Side-chain edits in an antibody Fv directed at human C2CD3

The target was human C2 domain-containing protein 3 (C2CD3), represented by this sequence: SSGLLDVGLRYRRSPRTAEGVLAARTVSISVQIIRACGLQAAAKALAEREPALQFSATVGVNASVTTHLSFLPQGEQRRTHPVACSFCPEFSHHVEFTCNLVTQHCSGEACFLAELLEFAEVIFAVYHENTKSASDIISIESCKEYLLGVVKVPTKELLIKRSGITGWY

The starting Fv, with heavy (H:) and light (L:) chains each numbered sequentially, was: VH: QVQLVQPGAEVKKPGTSVKLSCKASGYTFTDYYMHWVRQAPGQGLEWIGEINPSGGYTNYNQKFQGRATLTVDKSTSTAYMELSSLRSEDTAVYYCARVPYGFYTFGAFDIWGQGTLLTVSS VL: DIVMTQSPDSLAMSLGERVTLNCKASQSVSSYVSWYQQKPGQSPKLLIYGASNRATGVPDRFSGSGSATDFTLTISSVQAEDVADYHCQQYNNWPYTFGQGTKLEIK

The two are predicted to dock like this:
Amino acid sequence: SSGLLDVGLRYRRSPRTAEGVLAARTVSISVQIIRACGLQAAAKALAEREPALQFSATVGVNASVTTHLSFLPQGEQRRTHPVACSFCPEFSHHVEFTCNLVTQHCSGEACFLAELLEFAEVIFAVYHENTKSASDIISIESCKEYLLGVVKVPTKELLIKRSGITGWY
Amino acid sequence: QVQLVQPGAEVKKPGTSVKLSCKASGYTFTDYYMHWVRQAPGQGLEWIGEINPSGGYTNYNQKFQGRATLTVDKSTSTAYMELSSLRSEDTAVYYCARVPYGFYTFGAFDIWGQGTLLTVSS
Amino acid sequence: DIVMTQSPDSLAMSLGERVTLNCKASQSVSSYVSWYQQKPGQSPKLLIYGASNRATGVPDRFSGSGSATDFTLTISSVQAEDVADYHCQQYNNWPYTFGQGTKLEIK
Repeated sequence: SSGLLDVGLRYRRSPRTAEGVLAARTVSISVQIIRACGLQAAAKALAEREPALQFSATVGVNASVTTHLSFLPQGEQRRTHPVACSFCPEFSHHVEFTCNLVTQHCSGEACFLAELLEFAEVIFAVYHENTKSASDIISIESCKEYLLGVVKVPTKELLIKRSGITGWY
Repeated sequence: QVQLVQPGAEVKKPGTSVKLSCKASGYTFTDYYMHWVRQAPGQGLEWIGEINPSGGYTNYNQKFQGRATLTVDKSTSTAYMELSSLRSEDTAVYYCARVPYGFYTFGAFDIWGQGTLLTVSS
Repeated sequence: DIVMTQSPDSLAMSLGERVTLNCKASQSVSSYVSWYQQKPGQSPKLLIYGASNRATGVPDRFSGSGSATDFTLTISSVQAEDVADYHCQQYNNWPYTFGQGTKLEIK
């Protein structure tokens, strides 16, 4: 009764500057959201949970995926375009998050990014979106997104794996 | 039935500490961030901080830096907020509140506890 | 910190009237605004998230709109049970911040 999400994570440093100062240094965390599969059970559960939606779980879902790094604020979340009418959508989507090597918590304490990555997660949320509302940019009737599932990928392996983290989750 | 249960009241003297509890039930405790928010009498709501129960990640409003500590006990599905060096200005109702994951929902408080009234007076 | 300013501070309305409550952010918060209803002696209840999405179980008379800095909560036909304080909140960036609230009363 579970779907799978095919993702990749990579960690890349910015080139060294002549200054060599840690405060000027950044890294990129690259996230690839390749595809999903096995969304039939999630679609059925959604249809049962939201009967007013009048959703037909036999046609497929209009899937999209959001990406959030647990140590970044809500405004840094990213989202794929929806892929219509599928239980095995192909997203082929890539996002990059630019992070400082030395950063501060909301509390004001400085820390190295590696310390944050030890306990952090990349959080993927998979939704069904109403394509009617998505196609009408002027409409005040907003499309409501419906959560199909959540995938959490710990970031600690980025600290030791040179090729990054890839696979189905 | 999803709910967050908090004790009704605490009375403390200035300079002491308090540890407030929030017992979750009806859902998988580790799937949702827990936040703490306070409301002084007759005043607005103020965010204190957040904790991810699955990994223990915390993040605090700088205003409470060094005084607030958020913890969880996964075995009892209970979140805790400890506030030290209490002052009379800390008199408020303290709420725990749950946040679901989601593009538009992560940061919106979908379930609130009933609140604990903390009174700090000599 | 992002300041959320609500207007009016209070208002009294007759049953069935349309009510519009305003919330203005000191900088862009995209659509990351929620609205809460807080009845006397109770904890807040989520009405609207993402500026315009009704939370589960919230009556259709409640609606939200806005983006960036200017947000509204509208009650299309006010009912007696709508007497409460209403708070907006931004969650675009830390610390999360709330407006000072608007008190709604029935005449």

All structures and effects on binding described here were computed, and none was measured.

The first mutant, L:Gly50Lys, looked in the prediction like a probably worse binder than the starting design. The glycine, in CDR-L2, had no stable contact with the target, and the mutant could not be placed reliably, so the contacts offered no explanation. The starting sequence remained the working design.

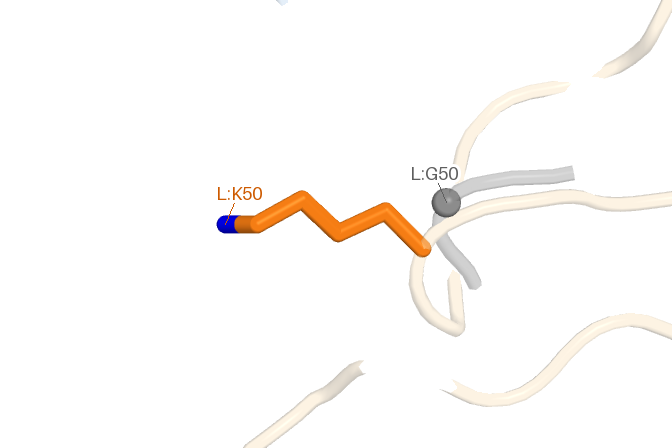
L:Gly50Lys, with the old residue in gray and the new in orange; target residues, blue in other close-ups, are too distant to appear. In every panel, a dashed line is a polar contact in that particular model; the text counts only contacts that most of the models share.

H:Asn59Met probably left the modelled hold on the target looser and was discarded. In CDR-H2, the asparagine had hydrogen-bonded to the backbone of target Cys106. Methionine has no amide to make that bond, a plausible cause, although the mutant gave no dependable structure in which to check it.

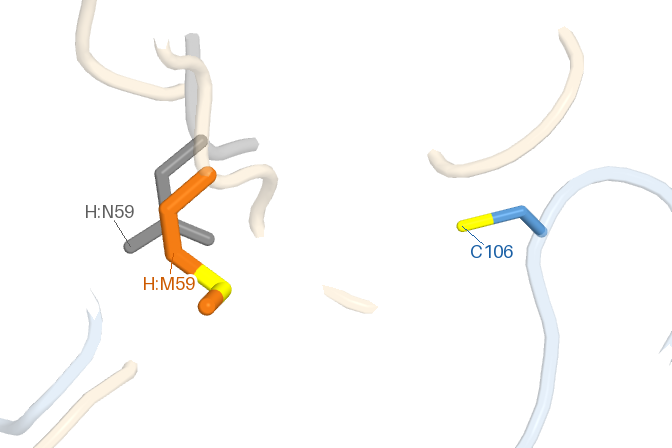
H:Asn59Met beside target Cys106.

Following H:Gln65Lys/H:Phe103Tyr/L:Gly50Lys, predicted binding was essentially unaltered, and the working design stood. Framework residue H:65 exchanged packing against target Ser107 for a glancing contact with Glu109. In CDR-H3, the phenylalanine had lain against target Thr66, Gln77, Arg78 and Arg79, its backbone bonding to Gln74 and Tyr127, whereas the tyrosine retained only Arg79. L:Lys50 made no lasting contact. The contacts did not explain why these losses cost so little.

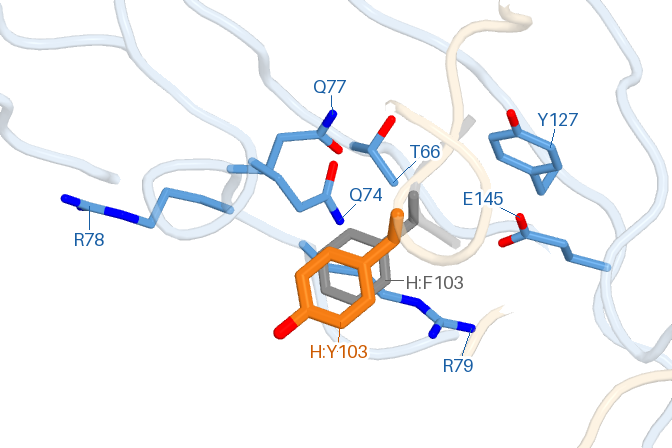
H:Phe103Tyr with target Thr66, Gln74, Gln77, Arg78, Arg79 and Tyr127.

The L:Tyr96Arg mutant looked like a better binder in the model and became the working design. The CDR-L3 tyrosine had not engaged the target steadily, but arginine hydrogen-bonded to target Gln74, presumably helped by its long, flexible side chain. L:Tyr32 also gained a bond to the backbone of that glutamine, while H:Phe103 and L:Tyr91 lost contacts with it.

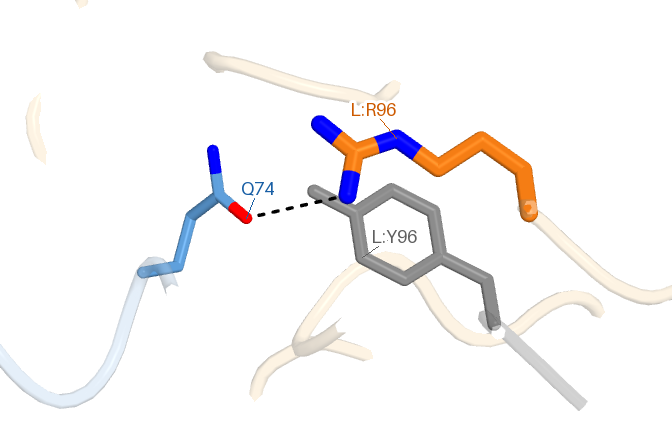
L:Tyr96Arg beside target Gln74.

H:Gln65Lys/L:Gly50Lys/L:Arg96Tyr left the predicted hold far looser and was rejected. It removed the arginine bonded to target Gln74 and the glutamine resting on target Ser107, and no reliable binding mode emerged. This sequence differed from the third mutant only in having phenylalanine at H:103, which suggested that tyrosine there had helped that mutant dock.

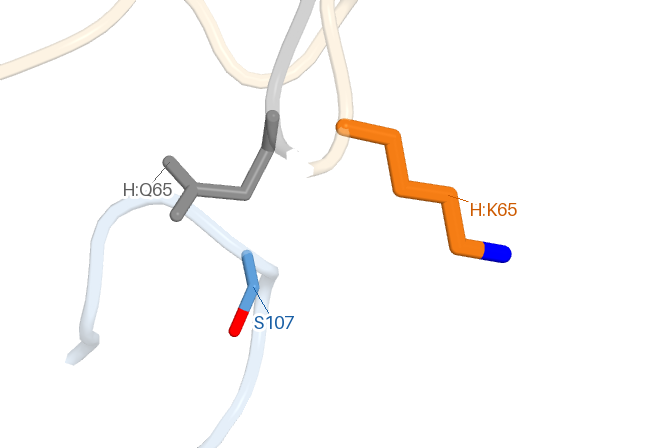
H:Gln65Lys near target Ser107, with the old binder superimposed on the new pose.

Following H:Phe106Trp/L:Arg96Tyr, computed binding was reduced, and neither edit was kept. The CDR-H3 phenylalanine had contacted target His68 and Ile123 and bonded through its backbone to Gln74. Tryptophan hydrogen-bonded to His68 and lay against both it and Gln74, while L:Tyr96 was disengaged. Losing the hydrogen bonds to Gln74 may have outweighed the new contacts.

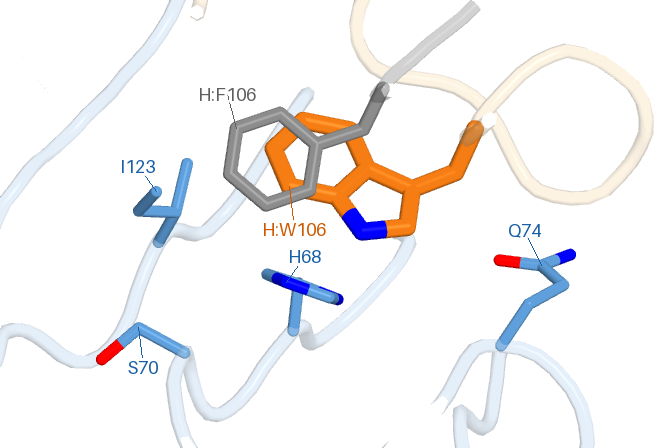
H:Phe106Trp among target His68, Ser70, Gln74 and Ile123.

The H:Glu50Gln/H:Gln65Lys/H:Phe103Tyr/H:Thr105Leu mutant was predicted to be a better binder, and all four edits were carried forward. Residues H:50 and H:105 had no persistent contact before or after, and H:65 lost target Ser107. H:Tyr103 still covered target Thr66 and Gln77, but exchanged Tyr127 for packing against Arg79 and a backbone bond to Glu145. The pose shifted, bringing H:Tyr33 against target Glu121 and Ile123. The benefit may have come from this reseating, and no single edit could be credited.

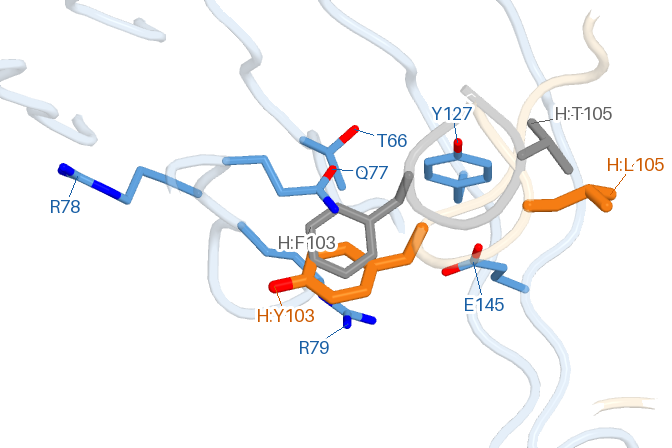
H:Phe103Tyr/H:Thr105Leu with target Thr66, Gln77, Arg78, Arg79, Tyr127 and Glu145.

H:Asn59Ile left the modelled hold much as it was and was not adopted. The asparagine had rested against target Cys106, whereas isoleucine only grazed Ser70, and L:Pro95 took up the Cys106 contact. By this stage the asparagine no longer made its original hydrogen bond, which may explain why a nonpolar replacement was tolerated here when methionine apparently had not been.

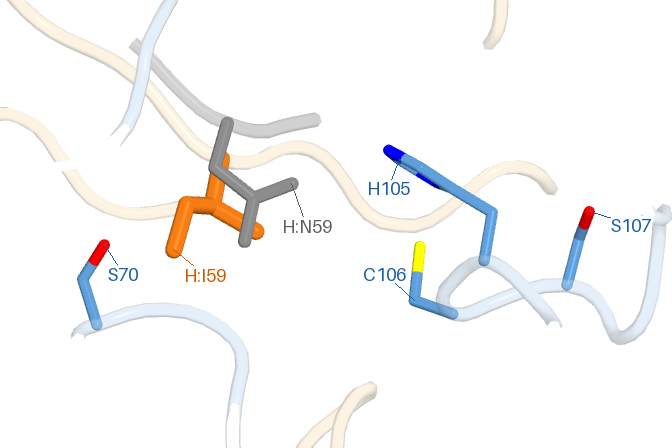
H:Asn59Ile with target Ser70, His105, Cys106 and Ser107.

Following H:Gln50Tyr/L:Arg96Tyr, predicted binding was greatly reduced, and the working design was retained. In CDR-H2, the new tyrosine bonded to the backbone of target Ser70, where glutamine had made no steady contact, while L:96 lost its by now marginal contact with target Gln74. The binder moved, breaking the bonds from H:Asp31 to target Lys152 and from H:Tyr33 to target Glu121. Accommodating the bulkier ring at H:50 may have cost more than its bond returned, although the edits were not separated.

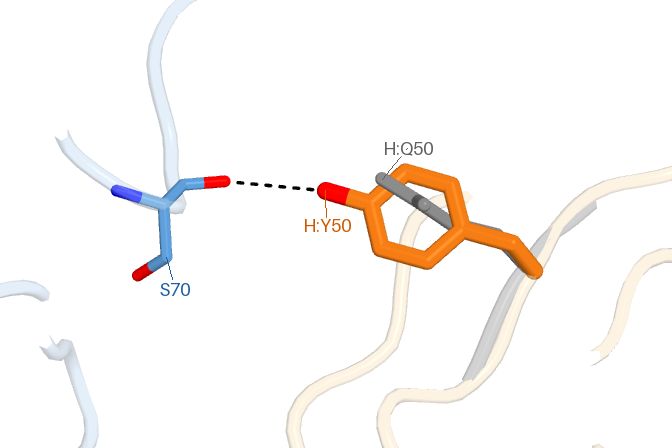
H:Gln50Tyr near target Ser70, with the old binder superimposed on the new pose.

Made on the current working design, H:Phe106Trp/L:Arg96Tyr looked like neither a better nor a worse binder in the model and was set aside. Tryptophan kept target His68 and, in place of the backbone bond to Gln74, spread across Pro73, Gln74 and Gln77 in a shifted pose. L:Tyr96 was again disengaged. The broader packing may have offset the losses, since the same pair had been unfavorable in the earlier background.

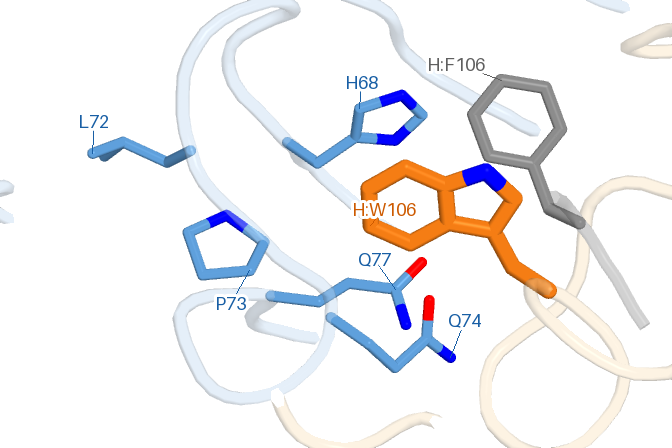
H:Phe106Trp with target His68, Leu72, Pro73, Gln74 and Gln77.

H:Tyr57Trp/H:Tyr101Trp/L:Arg96Tyr left the computed hold far looser and was dropped. In CDR-H2, H:57 moved from target Phe119, Ala120 and Glu121 to Ser70 and Phe71. In CDR-H3, H:101 added target Ile123 to its contacts with Leu147 and Val150, while L:96 still only brushed Gln74. The pose changed, and the bonds from H:Asp31 and H:Tyr33 were lost. One possibility was that tryptophan at H:101 was too large to sit well on these hydrophobic strand residues.

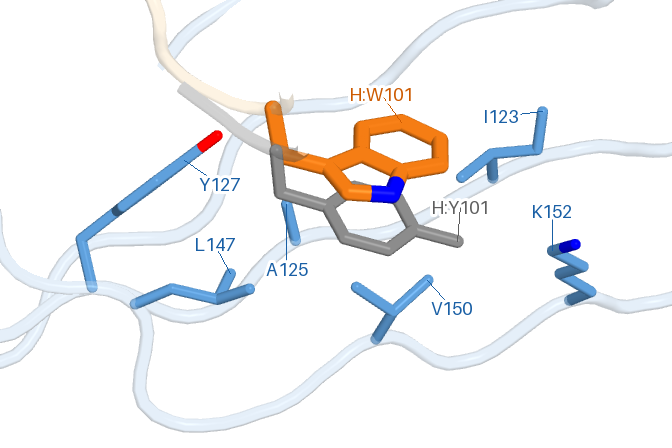
H:Tyr101Trp with target Ile123, Ala125, Tyr127, Leu147, Val150 and Lys152.

Following H:Tyr57Trp/L:Asn92Tyr/L:Arg96Tyr, predicted binding was enhanced, and this mutant became the working design. In a shifted pose, H:Trp57 kept target Phe119 and Ala120, added Ser70, Phe71 and Leu116, and bonded to the Ser70 backbone. An indole plausibly suited this largely nonpolar patch by combining a broad face with a hydrogen-bond donor. In CDR-L3, L:Asn92 had bonded to the backbone of target Gln74 and Gly75, whereas tyrosine lay against Gly75 and paired with it backbone to backbone. L:Tyr96 now packed against Gln74 and bonded to it. The H:Asp31 and H:Tyr33 bonds were lost here too, so they appeared dispensable. The contrast with the preceding mutant lay in L:Tyr92, the retained H:Tyr101, or both.

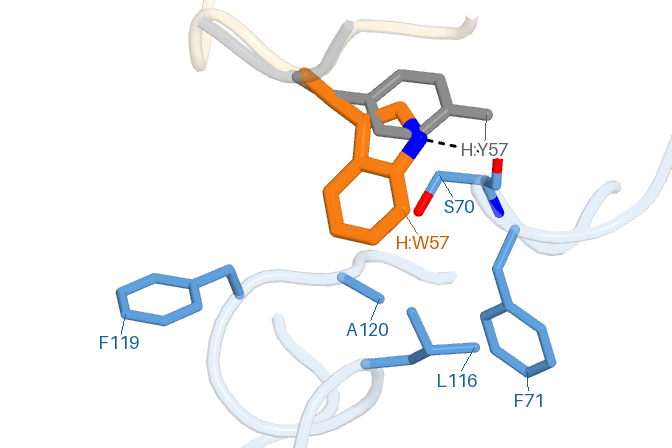
H:Tyr57Trp with target Ser70, Phe71, Leu116, Phe119 and Ala120, the old binder superimposed on the new pose.

The H:Ser54Gln mutant looked like a far worse binder in the prediction and was rejected. The CDR-H2 serine had both packed against target Lys152 and bonded to it, and glutamine kept only the bond. The longer side chain may have displaced the loop, since the pose shifted and H:Trp57 lost target Leu116, Ala120 and its bond to Ser70.

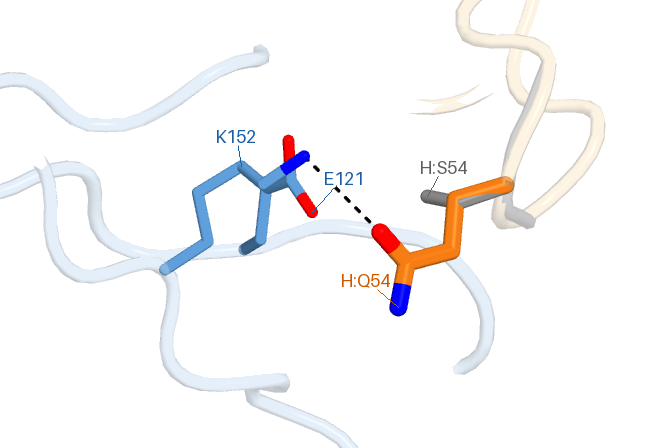
H:Ser54Gln with target Glu121 and Lys152, the old binder superimposed on the new pose.

L:Tyr96His left the predicted hold about as it was and was not carried forward. Histidine gave up the packing against target Gln74 but preserved the hydrogen bond, suggesting that a smaller polar ring could serve here.

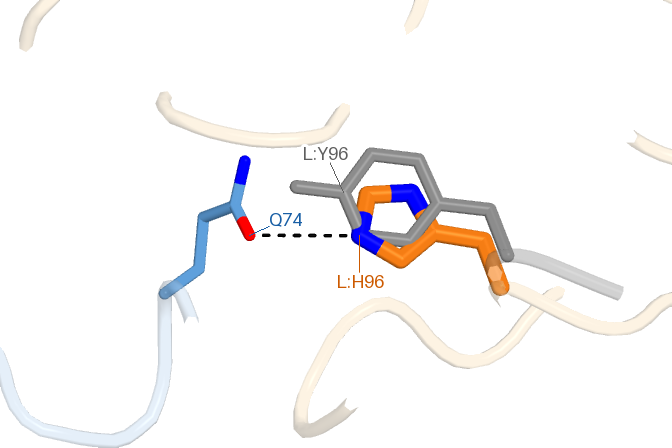
L:Tyr96His beside target Gln74.

The best design was therefore the twelfth mutant, which carried H:Glu50Gln/H:Tyr57Trp/H:Gln65Lys/H:Phe103Tyr/H:Thr105Leu/L:Asn92Tyr, with L:96 restored to tyrosine. Its interface was modelled with confidence, and it was predicted to bind far better than the starting Fv. Its sequence was: VH: QVQLVQPGAEVKKPGTSVKLSCKASGYTFTDYYMHWVRQAPGQGLEWIGQINPSGGWTNYNQKFKGRATLTVDKSTSTAYMELSSLRSEDTAVYYCARVPYGYYLFGAFDIWGQGTLLTVSS VL: DIVMTQSPDSLAMSLGERVTLNCKASQSVSSYVSWYQQKPGQSPKLLIYGASNRATGVPDRFSGSGSATDFTLTISSVQAEDVADYHCQQYYNWPYTFGQGTKLEIK

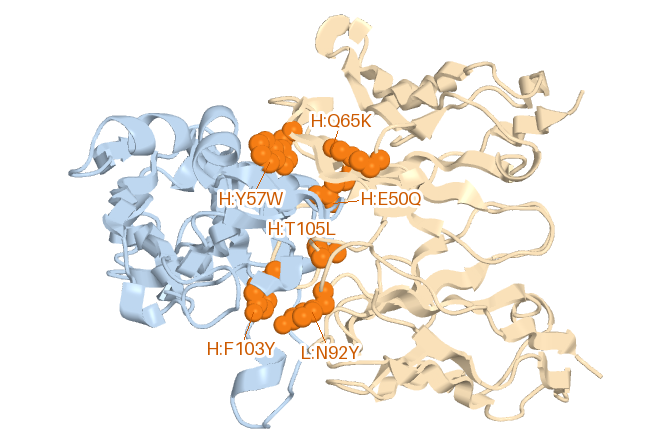
The whole final complex, with the target in pale blue, the binder in pale orange and side chains that differ from the start as orange spheres.

Overall, the predictions favored an aromatic interface: tryptophan at H:57 on target Phe71, Leu116 and Phe119; tyrosine at H:101 on Ile123, Leu147 and Val150; tyrosine at H:103 on Thr66, Gln77 and Arg79; and phenylalanine at H:106 on His68. L:Tyr32, L:Tyr92 and L:Trp94 covered the target stretch from Phe71 to Gln77. Polar support came from a small serine at H:54 against target Lys152, the CDR-H3 backbone against target Glu145, and a side chain at L:96 able to bond to target Gln74, whether arginine, tyrosine or histidine according to the pose. The predictions disfavored glutamine at H:54 and probably methionine at H:59 and lysine alone at L:50. Larger rings at H:50 and H:101 also fared badly, though they were tested only alongside other edits.